The binder covered a largely helical surface of a dehydrogenase from Spongiibacteraceae, where a run of acidic side chains lay between a tryptophan and leucine patch and an exposed phenylalanine.

Target sequence: MQSRNEYFYQLFSELQKQCKDKVAGHLGHSEESNEQLLNDLDTLLKQFGQKTDYVDLGGDILQRIISHYPDITPLMHRDLLWFCGGQCLHYLGDEELERYQLIEERYFQAEAANYREIRAQAFGMH

Starting nanobody (VHH) sequence: QVQLQESGGGLVQPGGSLRLSCAASGTIFSLLVLGWYRQAPGKERELVASIGRRGRAYYAESVEGRFTISRDNVKNTLYLQMNSLKPEDTAMYYCRDIQSQSWGQGTQVTVSS

All structures and binding outcomes here were computed, not measured in experiments. Residues are numbered sequentially along each chain, rather than by an antibody scheme. Each mutant was made from, and compared with, the running best, initially the starting nanobody.

I28L left predicted binding essentially unchanged. Both side chains at this CDR1 position rested against target Q87, which apparently accepted either branching pattern. The starting design remained the running best.

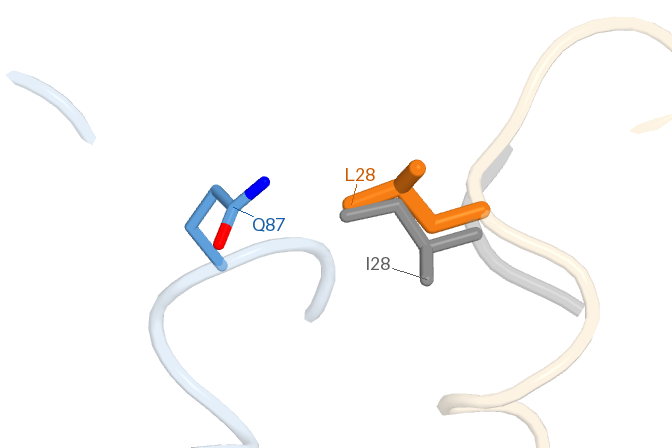
I28L beside target Q87, with the old side chain gray, the new one orange and target residues blue. The close-ups each come from a single predicted structure, whose polar contacts are dashed; the text counts only contacts that most of the models share.

I98L/Q101R, in CDR3, was computed to be favorable. Binder I98 had lain against target Q101 and E104, whereas leucine met E104 and E105. Binder R101 kept the glutamine's contact with target R4, though it brought two positive charges together. A better leucine fit may have outweighed that repulsion, but neither edit was tested alone. Both were carried forward.

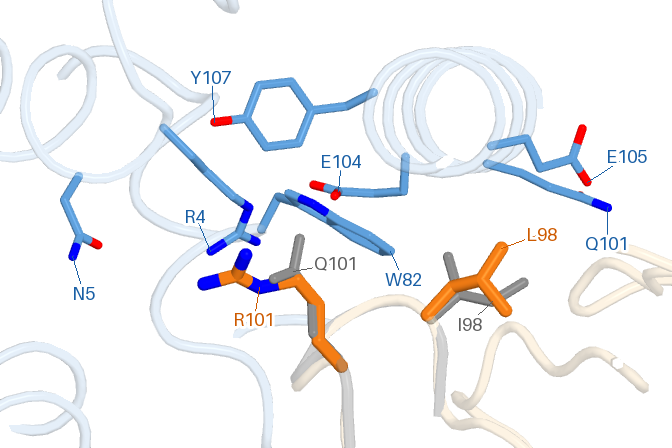
I98L/Q101R with target R4, Q101, E104 and E105.

Q99I reduced predicted binding sharply. In CDR3, binder Q99 had nestled against target W82 and G85 and hydrogen-bonded to the backbone of W82 and F83, while its own backbone bonded to target R4. The mutant could not be placed reliably. Isoleucine has no side-chain amide, so it probably left the target's backbone groups without a partner.

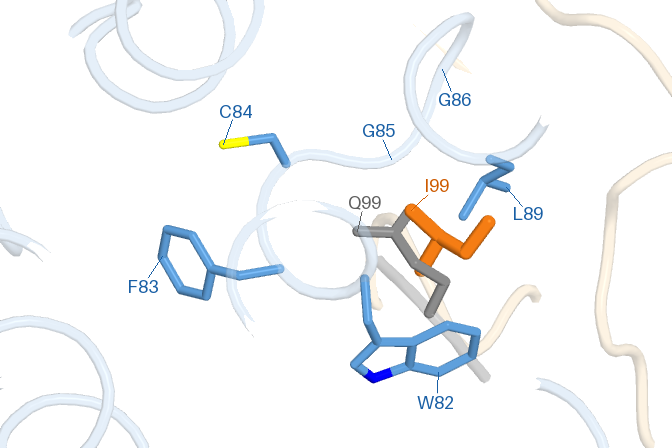
Q99I laid onto the earlier design's pose, near target W82, F83 and G85.

With R53S, in CDR2, predicted binding stayed about the same. Arginine had formed a salt bridge with target D94, hydrogen-bonded to the backbone of L89 and L92, and leaned on L97. Serine only grazed D94 and L97. The contacts do not explain why losing so much cost so little, and the running best kept arginine.

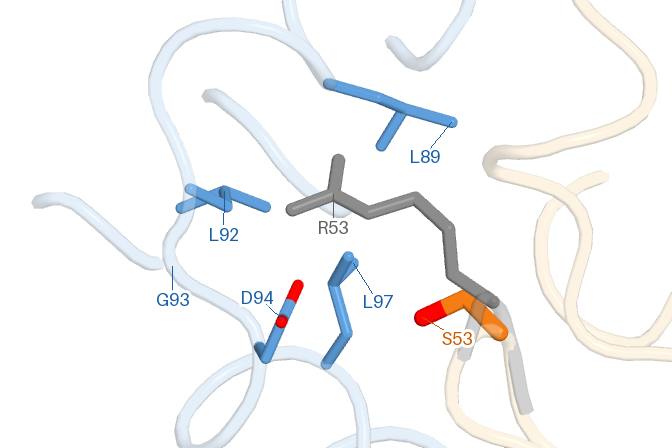
R53S with target L89, L92, D94 and L97.

L98F/Q99I was computed to be strongly unfavorable. No dependable complex emerged to show what replaced the packing of binder L98 on target E104 and E105, or the hydrogen bonds of binder Q99. Since Q99I alone had caused a large loss, the phenylalanine could not be judged.

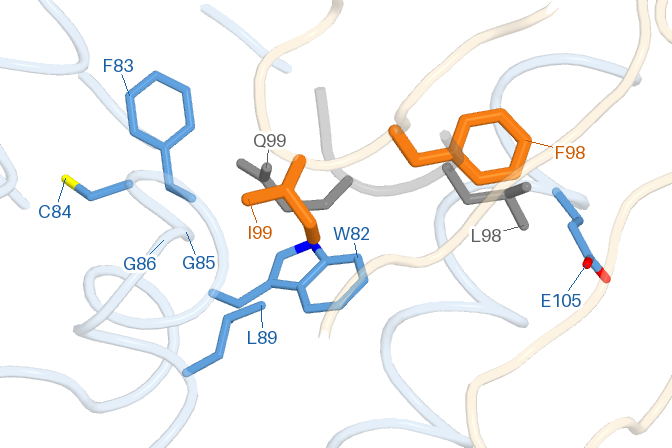
L98F/Q99I with target W82, F83, G85 and E105.

S50N/I51V, in CDR2, reduced predicted binding. Binder S50 had hydrogen-bonded to target Q101 and E105; the longer asparagine kept only the Q101 bond. Binder position 51 hardly reached the target either way. Binder Y37 gained a bond to target E105, but binder Q99 lost its bond to target R4, and nearby packing shifted. Serine may fit this polar spot better, although the valine could have contributed.

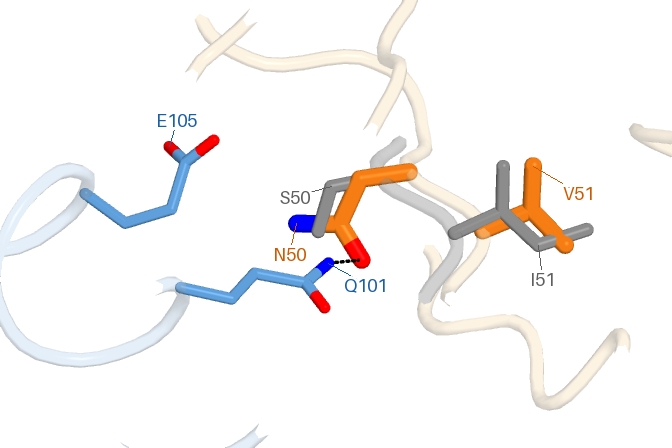
S50N/I51V with target Q101 and E105.

For L31G/R101T, predicted binding was greatly reduced. Binder L31, in CDR1, had packed against target L89 and H90, and binder R101 against target R4; the mutant's placement was uncertain. Glycine removes a hydrophobic side chain and loosens a loop, a plausible cause that could not be separated from the threonine's effect.

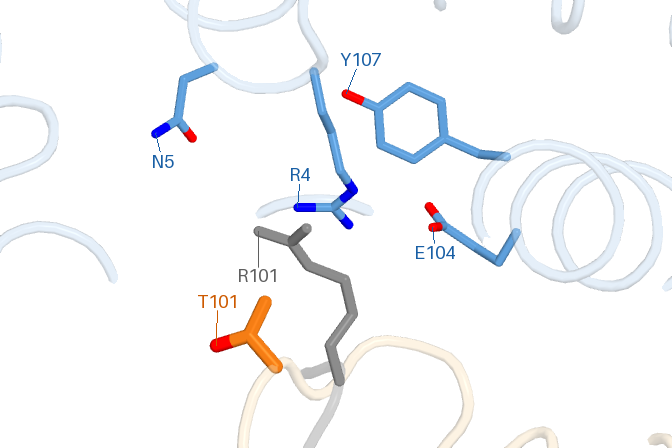
R101T laid onto the earlier design's pose, near target R4, E104 and Y107.

L31A was computed to be unfavorable. Alanine still touched target L89 but no longer reached H90, and binder R53 lost its hydrogen bond to the target L89 backbone. A new contact between binder Y58 and target E105 did not make up the difference. Leucine's bulk appeared useful for covering this patch.

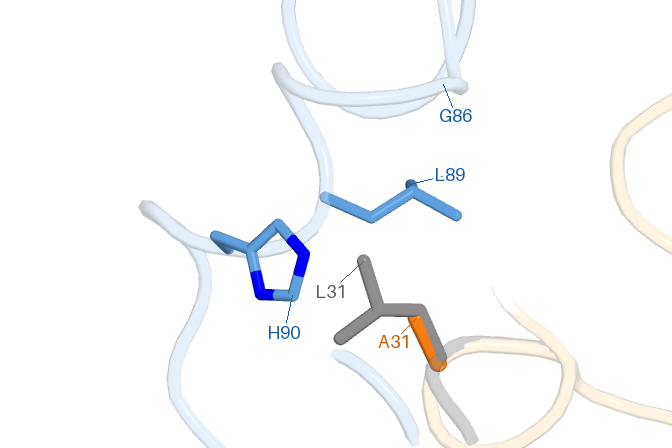
L31A with target G86, L89 and H90.

S50G/I51L brought a large reduction in predicted binding and gave no trustworthy pose. Glycine lacks the hydroxyl with which binder S50 had engaged target Q101 and E105, while binder I51 had only brushed target Q101. Both serine replacements thus pointed to the value of the paired hydrogen bonds, though each came with an edit at position 51.

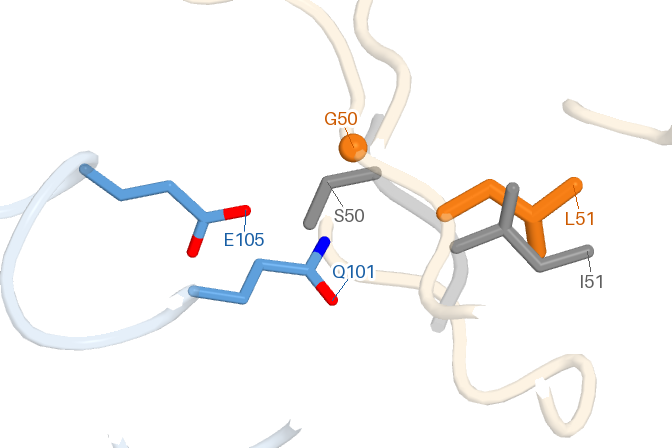
S50G/I51L with target Q101 and E105.

R54Y, in CDR2, was computed to be highly unfavorable. Arginine had lain against target D94 and formed a salt bridge with it. The tyrosine's contacts could not be assigned confidently, but a bulky neutral ring is probably a poor substitute for a flexible cation beside an aspartate.

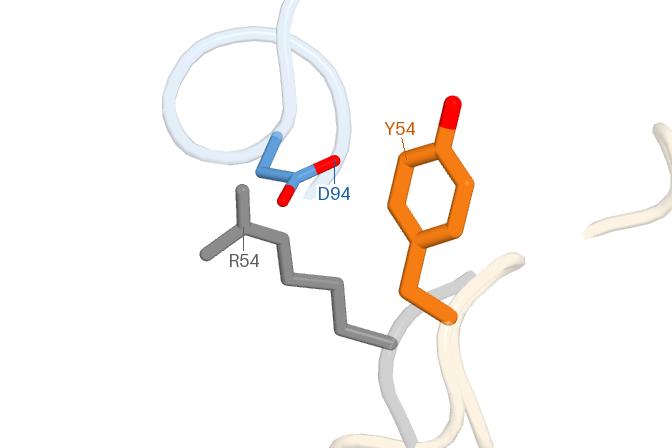
R54Y beside target D94.

Y58P improved predicted binding greatly. At this CDR2 position, tyrosine had pressed against target Q101, whereas proline only skimmed Q101 and E105. Binder L98 gained contact with target Q101. Removing the ring may have let the surfaces settle together, or proline may have steadied the backbone; its own contacts did not explain the gain. This mutant became the running best.

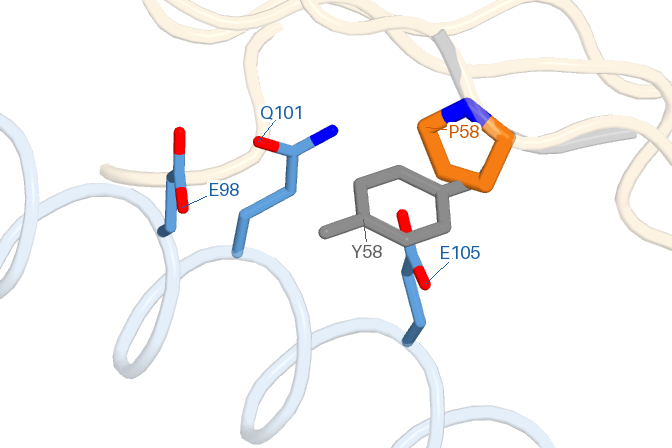
Y58P with target E98, Q101 and E105.

Predicted binding was much reduced by I51H/Q99S, for which no reliable arrangement was found. Serine is polar but probably too short to reproduce the bonds from binder Q99 to the backbone of target W82 and F83. Binder I51 had made little target contact, yet histidine there might also have disturbed CDR2.

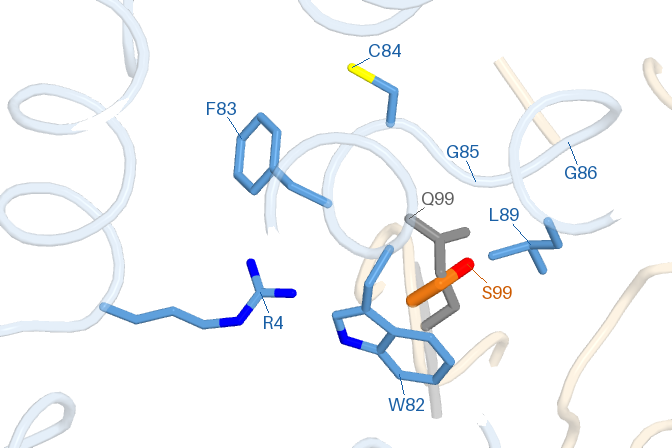
Q99S with target R4, W82, F83 and G85.

L98R/Q99E was computed to be very unfavorable, and its pose was uncertain. Arginine introduced charge where binder L98 had packed against target Q101 and E104. Glutamate kept the shape of binder Q99 but could not donate hydrogen bonds to backbone carbonyls. That fitted a need for the amide, without clearing the arginine of blame.

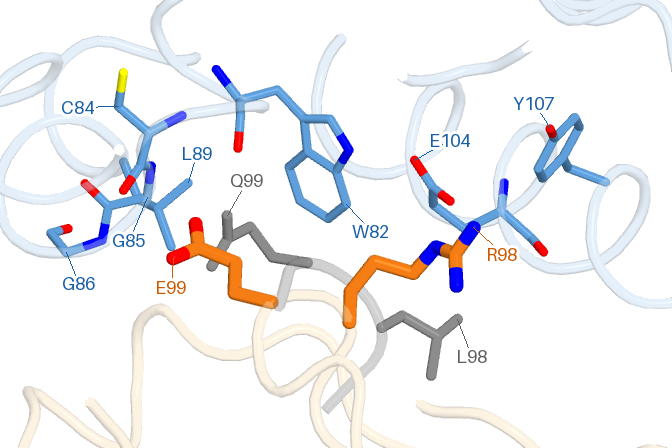
L98R/Q99E laid onto the earlier design's pose, near target W82, G85 and E104.

G52E, in CDR2, reduced predicted binding steeply. Glycine had scarcely touched target Q101, while glutamate pushed against the like-charged target E98. Hydrogen bonds from binder R53 to target L92 and from binder Q99 to target R4 disappeared, although Q99 gained contact with target L89. Repulsion and crowding were both likely causes.

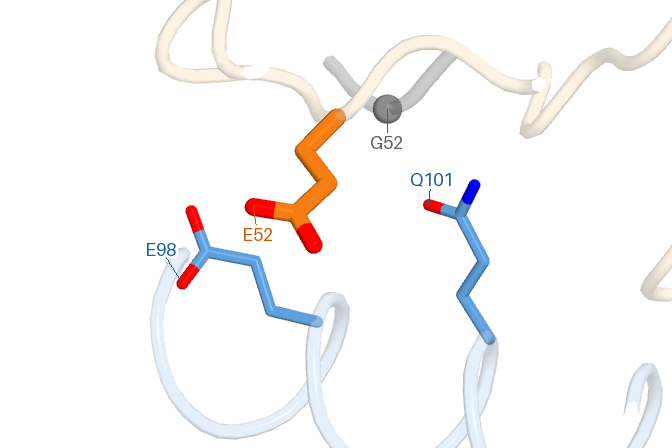
G52E with target E98 and Q101.

R54K/P58H made no appreciable difference to predicted binding. Lysine stayed against target D94 without the arginine's salt bridge, while histidine packed on target Q101 and E105 more closely than proline had and hydrogen-bonded to E105. A loss and a gain may have cancelled, or both edits may have been neutral. The running best stayed as it was.

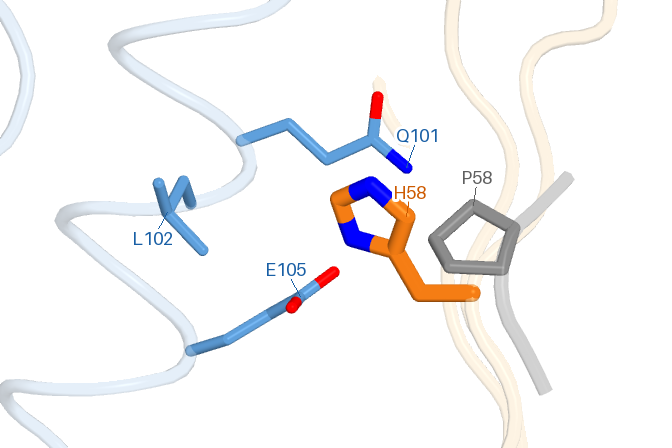
P58H with target Q101, L102 and E105.

R54K/R101Q was computed to be favorable. Here lysine kept both the packing and the salt bridge with target D94. Restoring binder Q101 preserved contact with target R4 while removing the neighboring positive charge, and binder R96 gained contact with target F108. Relief of repulsion was a reasonable explanation, though neither edit was isolated. Both entered the running best.

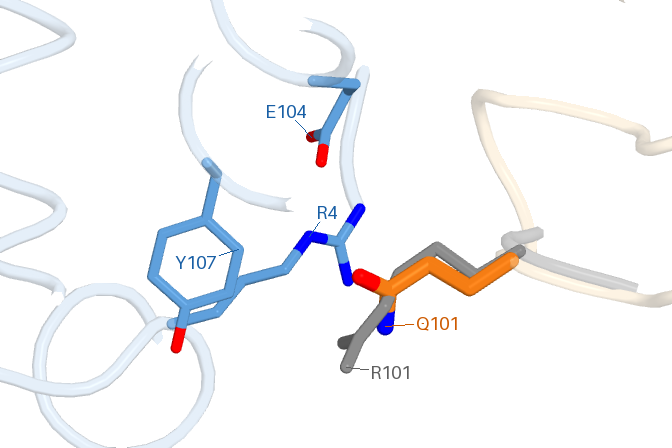
R101Q with target R4, E104 and Y107.

T27V/V33G, in CDR1, greatly reduced predicted binding. Binder T27 had only grazed target G86, and valine there made no consistent contact. Binder V33 had sat against target W82 and Q101, whereas glycine kept just a faint touch on Q101. Binder L98 also shifted from target E104 to E105. A gap beside the tryptophan seemed the likelier cause, but the edits were not separated.

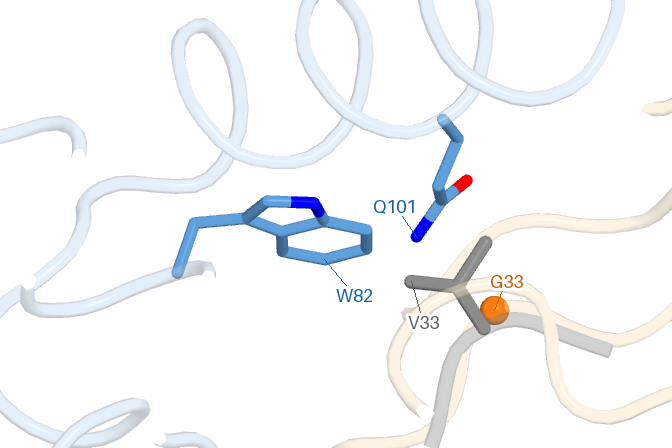
V33G with target W82 and Q101.

I28M/R96W was computed to be unfavorable. Methionine made firmer contact with target Q87, and tryptophan in CDR3 lay on target F108 as arginine had. Binder R45 and L47 gained contacts around F108, but binder W103 lost its own, and binder K54 lost its salt bridge to target D94. The larger side chains may have displaced better interactions than they added.

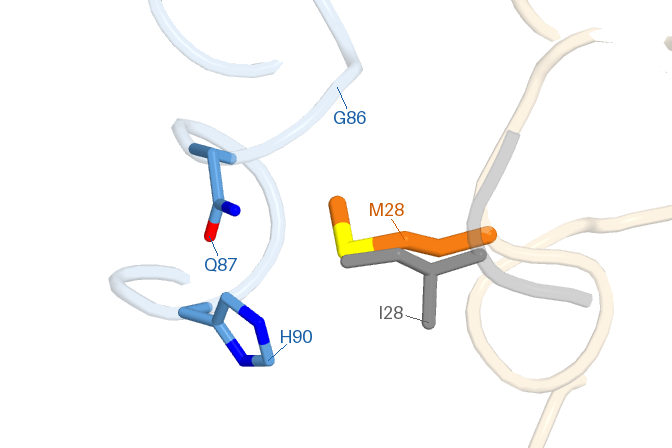
I28M with target G86, Q87 and H90.

With Q101M in the binder's CDR3, predicted binding was reduced. Methionine still rested on target R4, but the salt bridge from binder K54 to target D94 and the contact of binder R96 with target F108 were lost. A polar amide may suit the arginine's surroundings better, although the local contacts did not explain those distant changes.

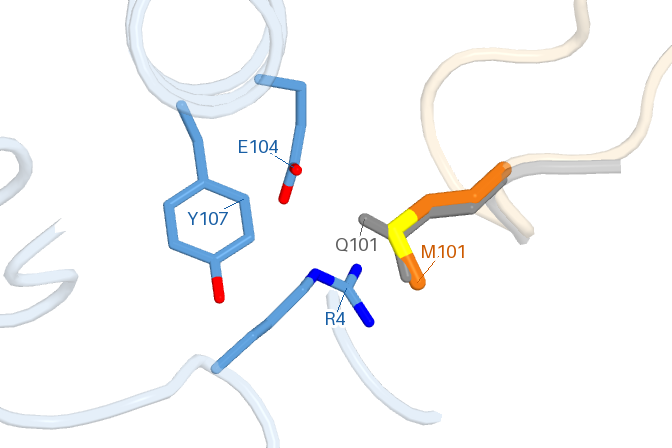
Binder Q101M with target R4, E104 and Y107.

The best design overall was the one produced by R54K/R101Q. It differed from the start by R54K/Y58P/I98L, with greatly improved predicted binding and a confidently modelled interface.

Final sequence: QVQLQESGGGLVQPGGSLRLSCAASGTIFSLLVLGWYRQAPGKERELVASIGRKGRAPYAESVEGRFTISRDNVKNTLYLQMNSLKPEDTAMYYCRDLQSQSWGQGTQVTVSS

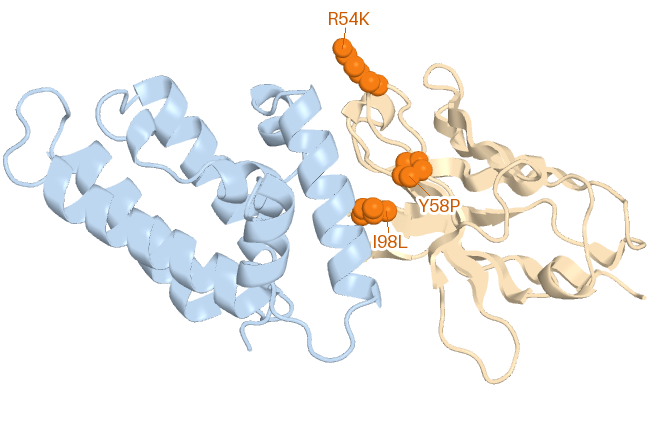
The final complex, with the target pale blue, the binder pale orange and the side chains of R54K/Y58P/I98L as orange spheres.

Against this target, the predictions favored glutamine at binder position 99, bonded to the backbone of target W82 and F83; every mutant that replaced it fared far worse. They favored hydrophobic bulk at binder L31 and, less certainly, V33, covering target L89, H90 and W82. Leucine served at binder position 98, while binder Y37, R45, R96 and W103 surrounded target F108.

Along the acidic stretch, the predictions preferred a small hydroxyl at binder position 50, glycine at 52, a cation at 54 facing target D94, and proline over tyrosine at 58. Glutamine appeared the best choice at binder position 101, beside target R4. Binder positions 28 and 53 tolerated leucine and serine, respectively. The changes to avoid, as modelled, were an acid next to target E98, tyrosine in place of the cation at 54, and trimming the hydrophobic side chains of CDR1.